Reshaping a minibinder for a GreA/GreB C-terminal domain

The surface this binder covers is built from strands, loops and short stretches of helix. It offers a patch of hydrophobic side chains, with arginines and an aspartate around the edge. It belongs to our target, a transcription elongation factor GreA/GreB C-terminal domain-containing protein. Every structure here is computed, and every verdict on binding comes from a prediction rather than a measurement.

The target sequence: MSRAFTKERDDAPQPEPVLRKRVEELPARPDDLRVVGPGAHVVVEGVDAEPRTFTIAGYDETDLAAQRIGIDSPLAQALLGKRAGNRVVWHRPAGDRTLRIARVEYD

The starting design, an 84-residue minibinder: QSAIEVLEEILKKLEDMEKKYKENGKEVETIIEILKLIAMFYDLDEELYNLFNELDKVKDNPEEFEKIAKKIKKMIKKAIKKLQ

The binder initially meets the target through its second helix. Its I34, L37, I38 and Y42 gather around the target's L64 and A65, while its F41 reaches in toward I69 and L75. On the flanks, binder residues E33 and D43 pair with the target's R52 and R92. Edits always refer to the binder, and each mutant is made from, and compared with, the best sequence so far, which we call the working design.

The first mutant, D43M, gives a large predicted loss. D43 sits in the loop after the second helix, resting against the target's R92, P93 and A94, with a salt bridge to R92 and a hydrogen bond to the backbone of A94. With methionine, the model cannot place the binder confidently. The longer, hydrophobic side chain may be a poor fit beside this target loop. The edit is dropped.

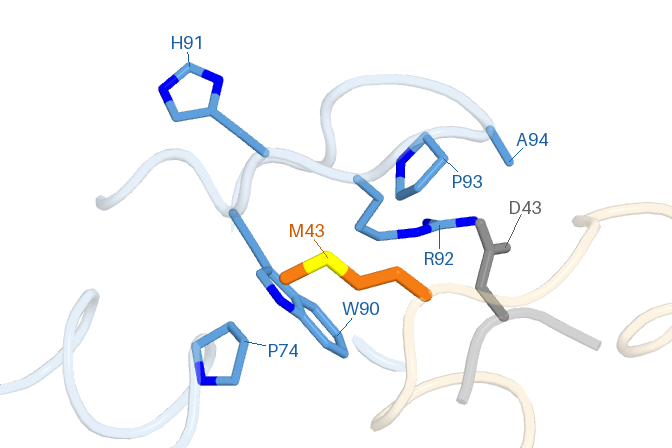
D43M near the target's R92, P93 and A94, with the old side chain in gray, the new one in orange and target residues in blue. Only one of the repeated predictions is pictured each time, with dashes for its possible hydrogen bonds; only those that persist from model to model count as bonds in the text.

K13Y brings a predicted gain and enters the working design. Position 13 is in the first helix, where lysine only grazes the target's A65. Tyrosine does the same, so the contacts do not explain the improvement.

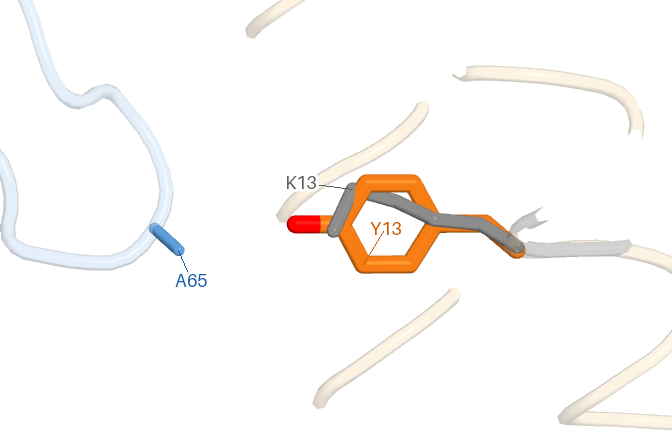
K13Y beside the target's A65, with the old binder laid onto the new pose.

With M40I, the prediction shows a gain. In the second helix, methionine lies against the target's V47 and R97. Isoleucine keeps V47, trades R97 for D48 and W90, and has a backbone hydrogen bond to R92. A shorter, branched hydrophobic side chain may sit more snugly beside the valine and tryptophan. I40 is carried forward.

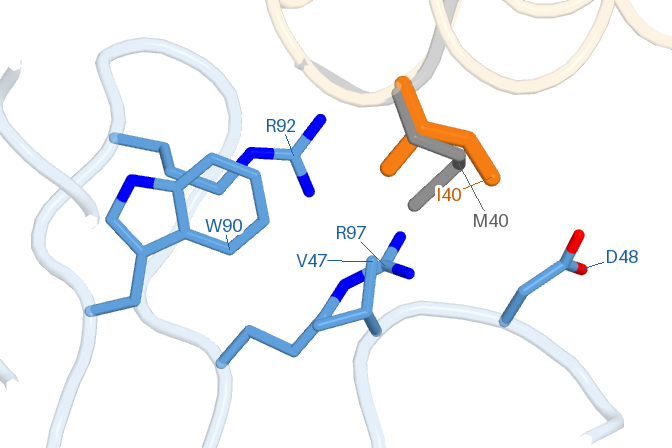
M40I among the target's V47, D48, W90, R92 and R97.

F41I produces a large predicted loss. The phenylalanine fills a site lined by the target's T62, L64, I69, S73 and L75, and the mutant has no reliable pose. Isoleucine is hydrophobic too, so the trouble is more likely its particular shape in these surroundings. F41 stays.

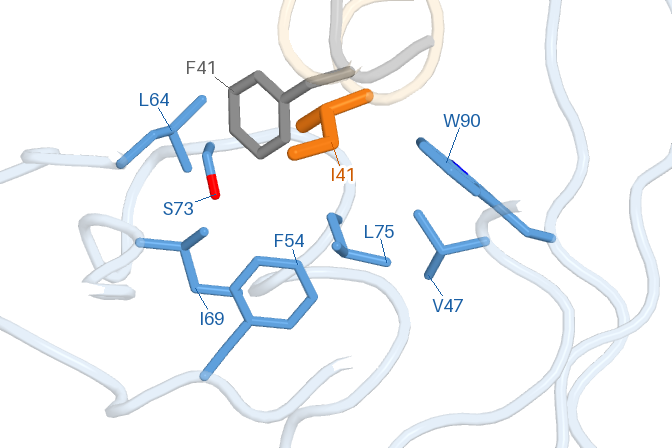
F41I with the target's F54, L64, I69, S73 and L75.

Combining E33Y, I34L, L37Q and Y42E leads to a steep predicted loss, and all four are discarded. Beforehand, E33 forms a salt bridge with the target's R52, I34 touches A65, L37 lies across R52, F54 and L64, and Y42 leans on L64. No dependable pose remains. Removing a charge pair while putting polar groups beside hydrophobic residues is a plausible cause, but no single edit can be blamed.

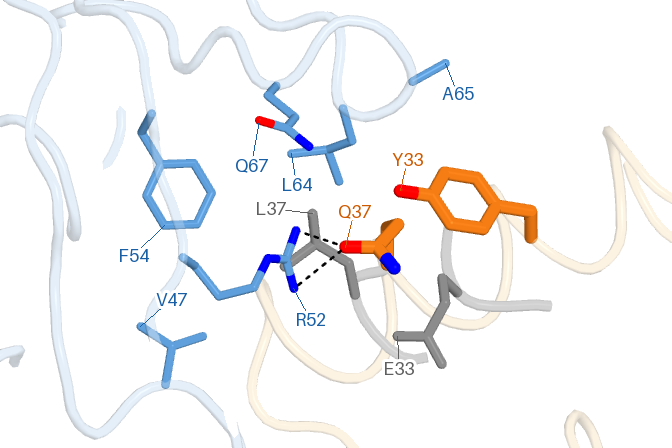
L37Q and E33Y near the target's R52, F54, L64 and A65.

For I34V with D43H, the result is a large predicted loss. Valine shortens the side chain that meets the target's A65, and histidine replaces the aspartate paired with R92 by a bulkier ring. The binder's placement becomes uncertain. This echoes D43M, although I34V may contribute, and neither edit is kept.

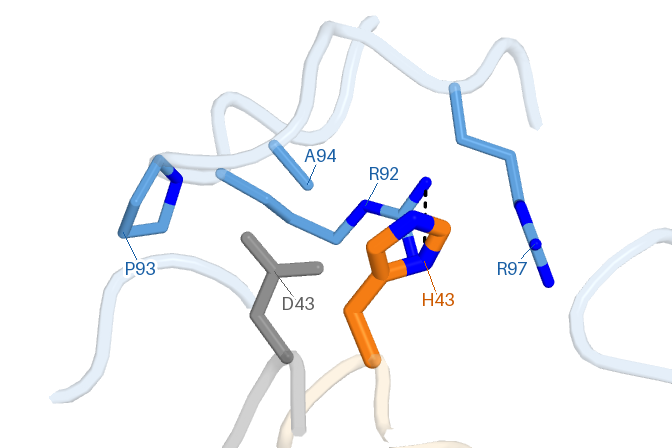
D43H beside the target's R92, P93, A94 and R97.

I38W and D43F together incur a heavy predicted loss. The binder adopts a different pose, with position 38 leaving the target's L64 for P15. Position 43 gives up R92 and A94 and lies against P74 and P93. The two aromatic rings may be too bulky for the original arrangement, and the working design takes neither.

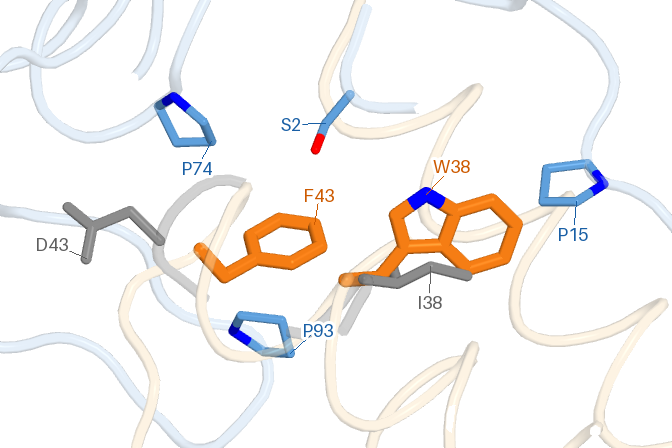
D43F and I38W with the target's P15, P74 and P93, the old binder laid onto the new pose.

Pairing Y13F with I38W also gives a large predicted loss. Phenylalanine lacks the tyrosine's hydroxyl and loses its faint contact with the target's A65, while tryptophan still meets L64 as isoleucine did. These contacts say little about so big a drop. Tryptophan at 38 is suspect because it appears in two losing mutants, but it is never tested alone. Both edits are set aside.

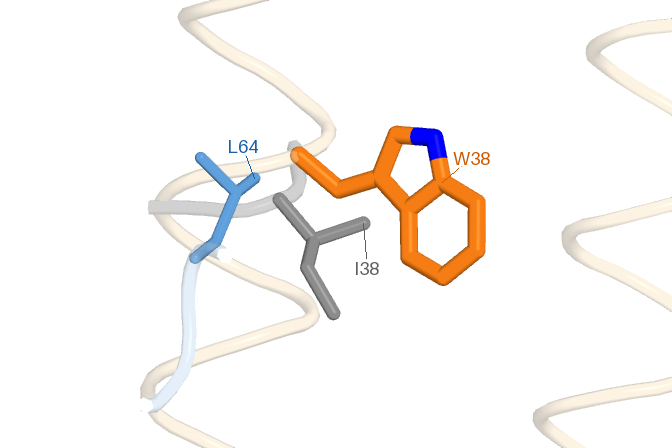
I38W next to the target's L64.

I10A with F41V yields a predicted gain, and both join the working design. Position 10, in the first helix, has no lasting target contact before or after. Valine at 41 keeps the target's I69 and L75, swaps T62, L64 and S73 for F54, and makes a backbone-to-backbone hydrogen bond with L75. The binder's Y42 now hydrogen-bonds to T62 and touches S73 and P74. Meanwhile its I40 loses W90 and the bond to R92, and its E33 no longer crowds the like-charged D48.

The small valine may let the helix settle closer. Why it is accommodated when isoleucine, just one carbon larger, was not remains unclear, and the accompanying I10A and its effect on the binder's own packing could matter.

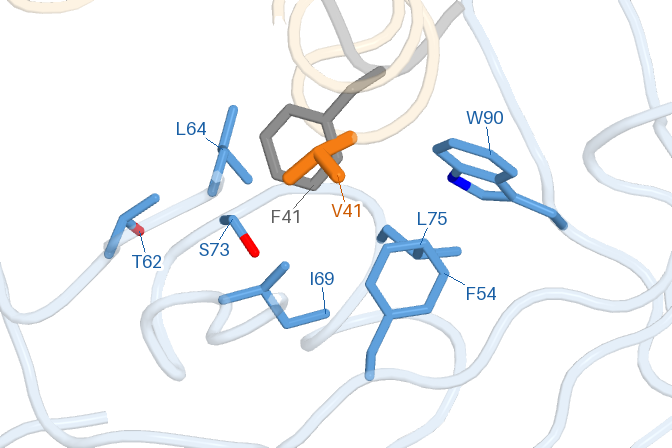
F41V among the target's F54, T62, L64, I69, S73 and L75.

A large predicted loss follows from I38M with L44G. I38 rests on the target's L64, whereas L44, in the loop, makes no consistent contact. The mutant cannot be positioned with confidence. Methionine is still hydrophobic, so one possibility is that glycine removes support the leucine gave to the binder's own loop. The pair is dropped.

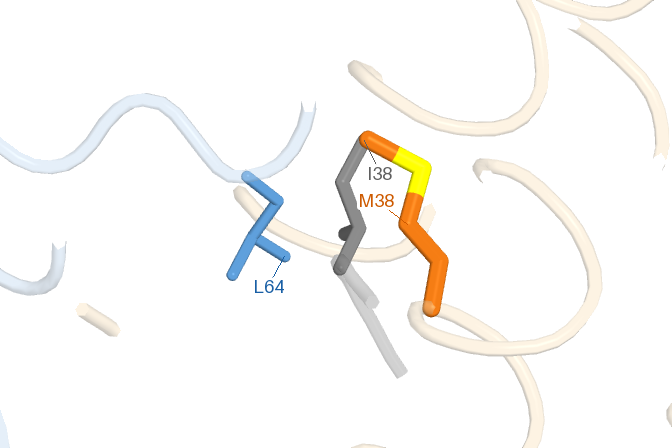
I38M beside the target's L64.

D43G with Y49F leaves predicted binding about level. By now D43 lies against the target's W90 and R92, still with its salt bridge, and glycine only brushes W90, R92 and A94. In the third helix, Y49 hydrogen-bonds to the target's D48, and phenylalanine simply rests against it. Nearby, binder residues I40 and V41 pick up hydrophobic contacts while Y42 loses its bond to T62. The salt bridge at 43 thus looks dispensable, suggesting that the earlier replacements suffered more from what they added. The working design is unchanged.

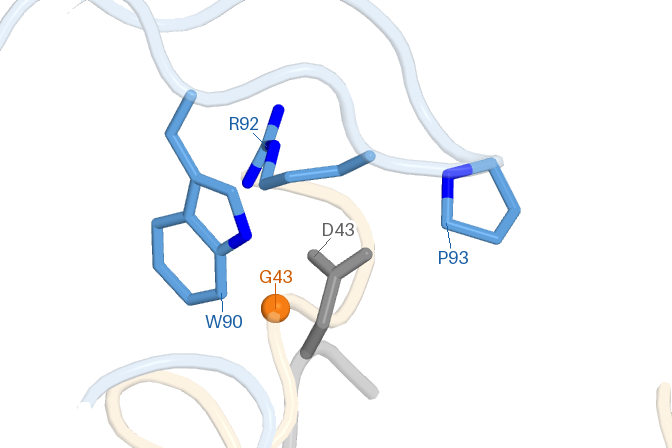
D43G near the target's W90, R92 and P93.

The mutant carrying K36H, L37D, Y42F and E46A suffers a large predicted loss and is discarded. K36 only skims the target's R52, and E46 skims R92 and R97. L37 covers R52, F54 and L64, and Y42 donates or accepts a hydrogen bond at T62, which phenylalanine cannot do. No trustworthy pose emerges. Burying an aspartate against F54 and L64 is probably costly, though the other edits cloud that reading.

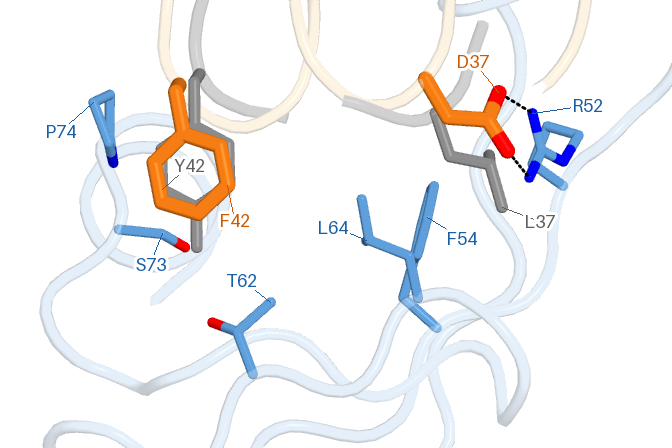
Y42F and L37D with the target's R52, F54, T62, L64, S73 and P74.

I31P on its own causes a sharp predicted loss. Neither side chain holds a contact with the target, but position 31 is in the second helix, and proline cannot donate a helical backbone hydrogen bond. Distortion may explain why binder residues I40, V41 and Y42 let go of the target's D48, F54 and P74, respectively. New contacts from the binder's Q1 and V6, around the target's D60 and T62, do not compensate. I31 stays.

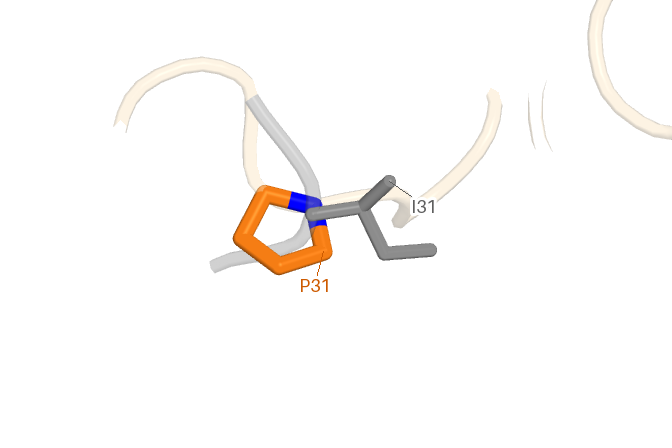
I31P, with no target residue close enough to be drawn.

For V41N, the predicted loss is large. Valine nestles against the target's F54, I69 and L75, and with asparagine the model finds no convincing placement. The two are similar in size, so the likely problem is a polar amide with few hydrogen-bond partners among those side chains. The working design keeps V41.

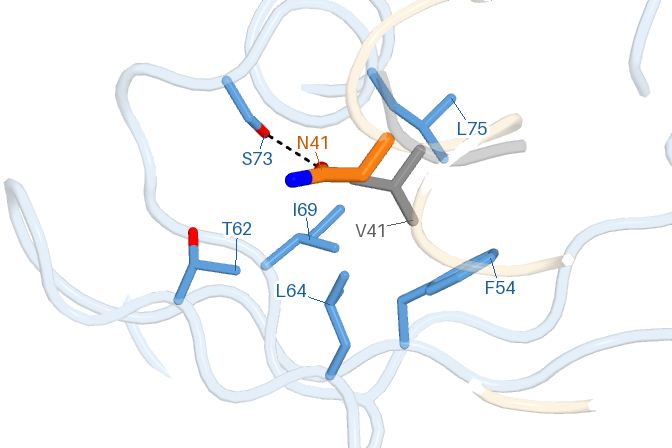
V41N among the target's F54, L64, I69 and L75.

E33Q, L37R, I38A and E46D add up to a large predicted loss. Glutamine gives up the salt bridge to the target's R52. Arginine at 37 reaches Q67 and hydrogen-bonds to the backbone of L64, but it loses F54 and brings a positive charge close to R52. Alanine hardly reaches L64. Aspartate at 46, in the third helix, does form salt bridges with R92 and R97, yet the damage along the second helix appears to outweigh them. None of the four is kept.

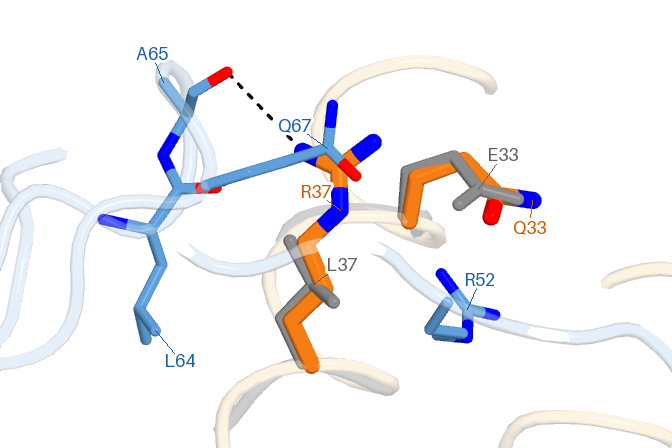
L37R and E33Q near the target's R52, L64 and Q67, with the old binder laid onto the new pose.

K36R, I38M, D43G and E46D deliver a predicted gain, and all are carried forward. Where glutamate only grazed the target's R92 and R97, D46 pairs with both. G43 surrenders its own salt bridge to R92, and the neighboring L44 gains a backbone hydrogen bond to that arginine. M38 keeps the contact with L64, while R36 sits near the like-charged R52. Some contacts go, including binder Y42's bond to T62.

The shorter acid at 46 may take over from D43 in engaging the arginines, although the credit cannot be divided. Since methionine is tolerated at 38 here, L44G looks the likelier culprit in their earlier pairing.

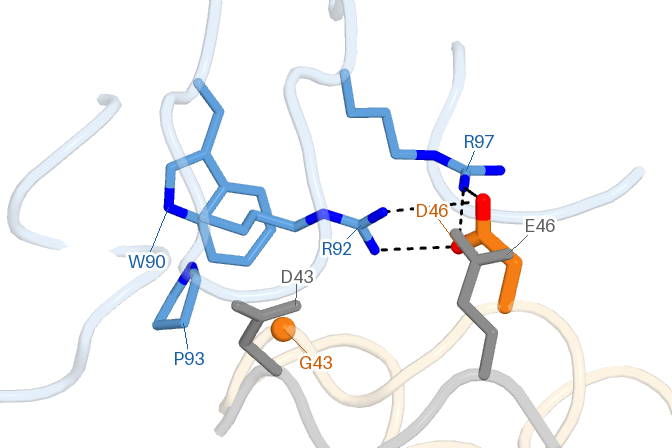
D43G and E46D with the target's W90, R92, P93 and R97.

K26S with Y49F gives a predicted gain and becomes the working design. Position 26 is in a loop and has no stable target contact either way. F49 again replaces a hydrogen bond to the target's D48 with simple packing. The binder's I34 comes to rest on L64 and A65, and its I40 leaves D48. Y49F was part of a level result before, so the benefit may depend on its new background or on K26S.

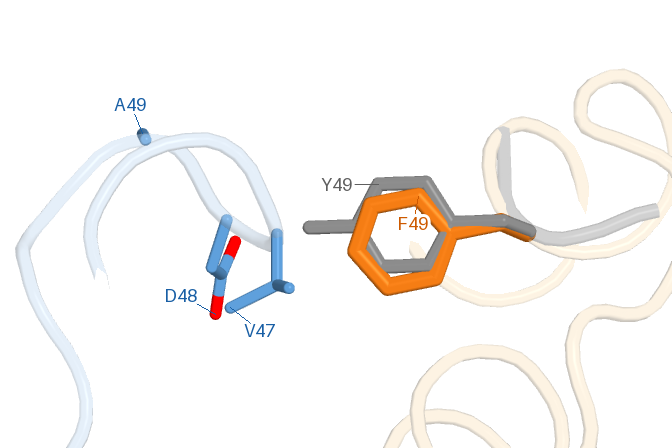
Y49F beside the target's V47, D48 and A49.

That mutant is the best overall, with a confidently modelled interface and a large predicted gain over the start. It carries I10A, K13Y, K26S, K36R, I38M, M40I, F41V, D43G, E46D and Y49F.

The final sequence: QSAIEVLEEALKYLEDMEKKYKENGSEVETIIEILRLMAIVYGLDDELFNLFNELDKVKDNPEEFEKIAKKIKKMIKKAIKKLQ

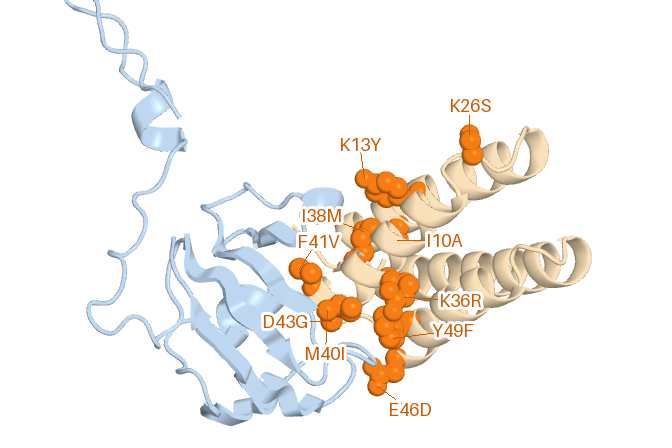
The whole final complex, with the target in pale blue, the binder in pale orange and side chains that differ from the start as orange spheres.

For this target, the predictions favor an intact second helix with a hydrophobic face of modest side chains. The binder's V41 sits among the target's F54, L64, I69 and L75, with L37 covering F54 and L64, and I40 meeting V47 and F54. I34 and M38 also lean on L64, and Y42 on P74. Around that core, they favor complementary charges: binder E33 against the target's R52, R36 against D48, and D46 against R92 and R97. Position 43 fares well as aspartate or glycine.

They disfavor asparagine or isoleucine at 41, methionine at 43 and proline at 31, each tested alone. On the weaker evidence of combined edits, they also argue against polar or charged residues at 37, tryptophan at 38, rings at 43 and glycine at 44.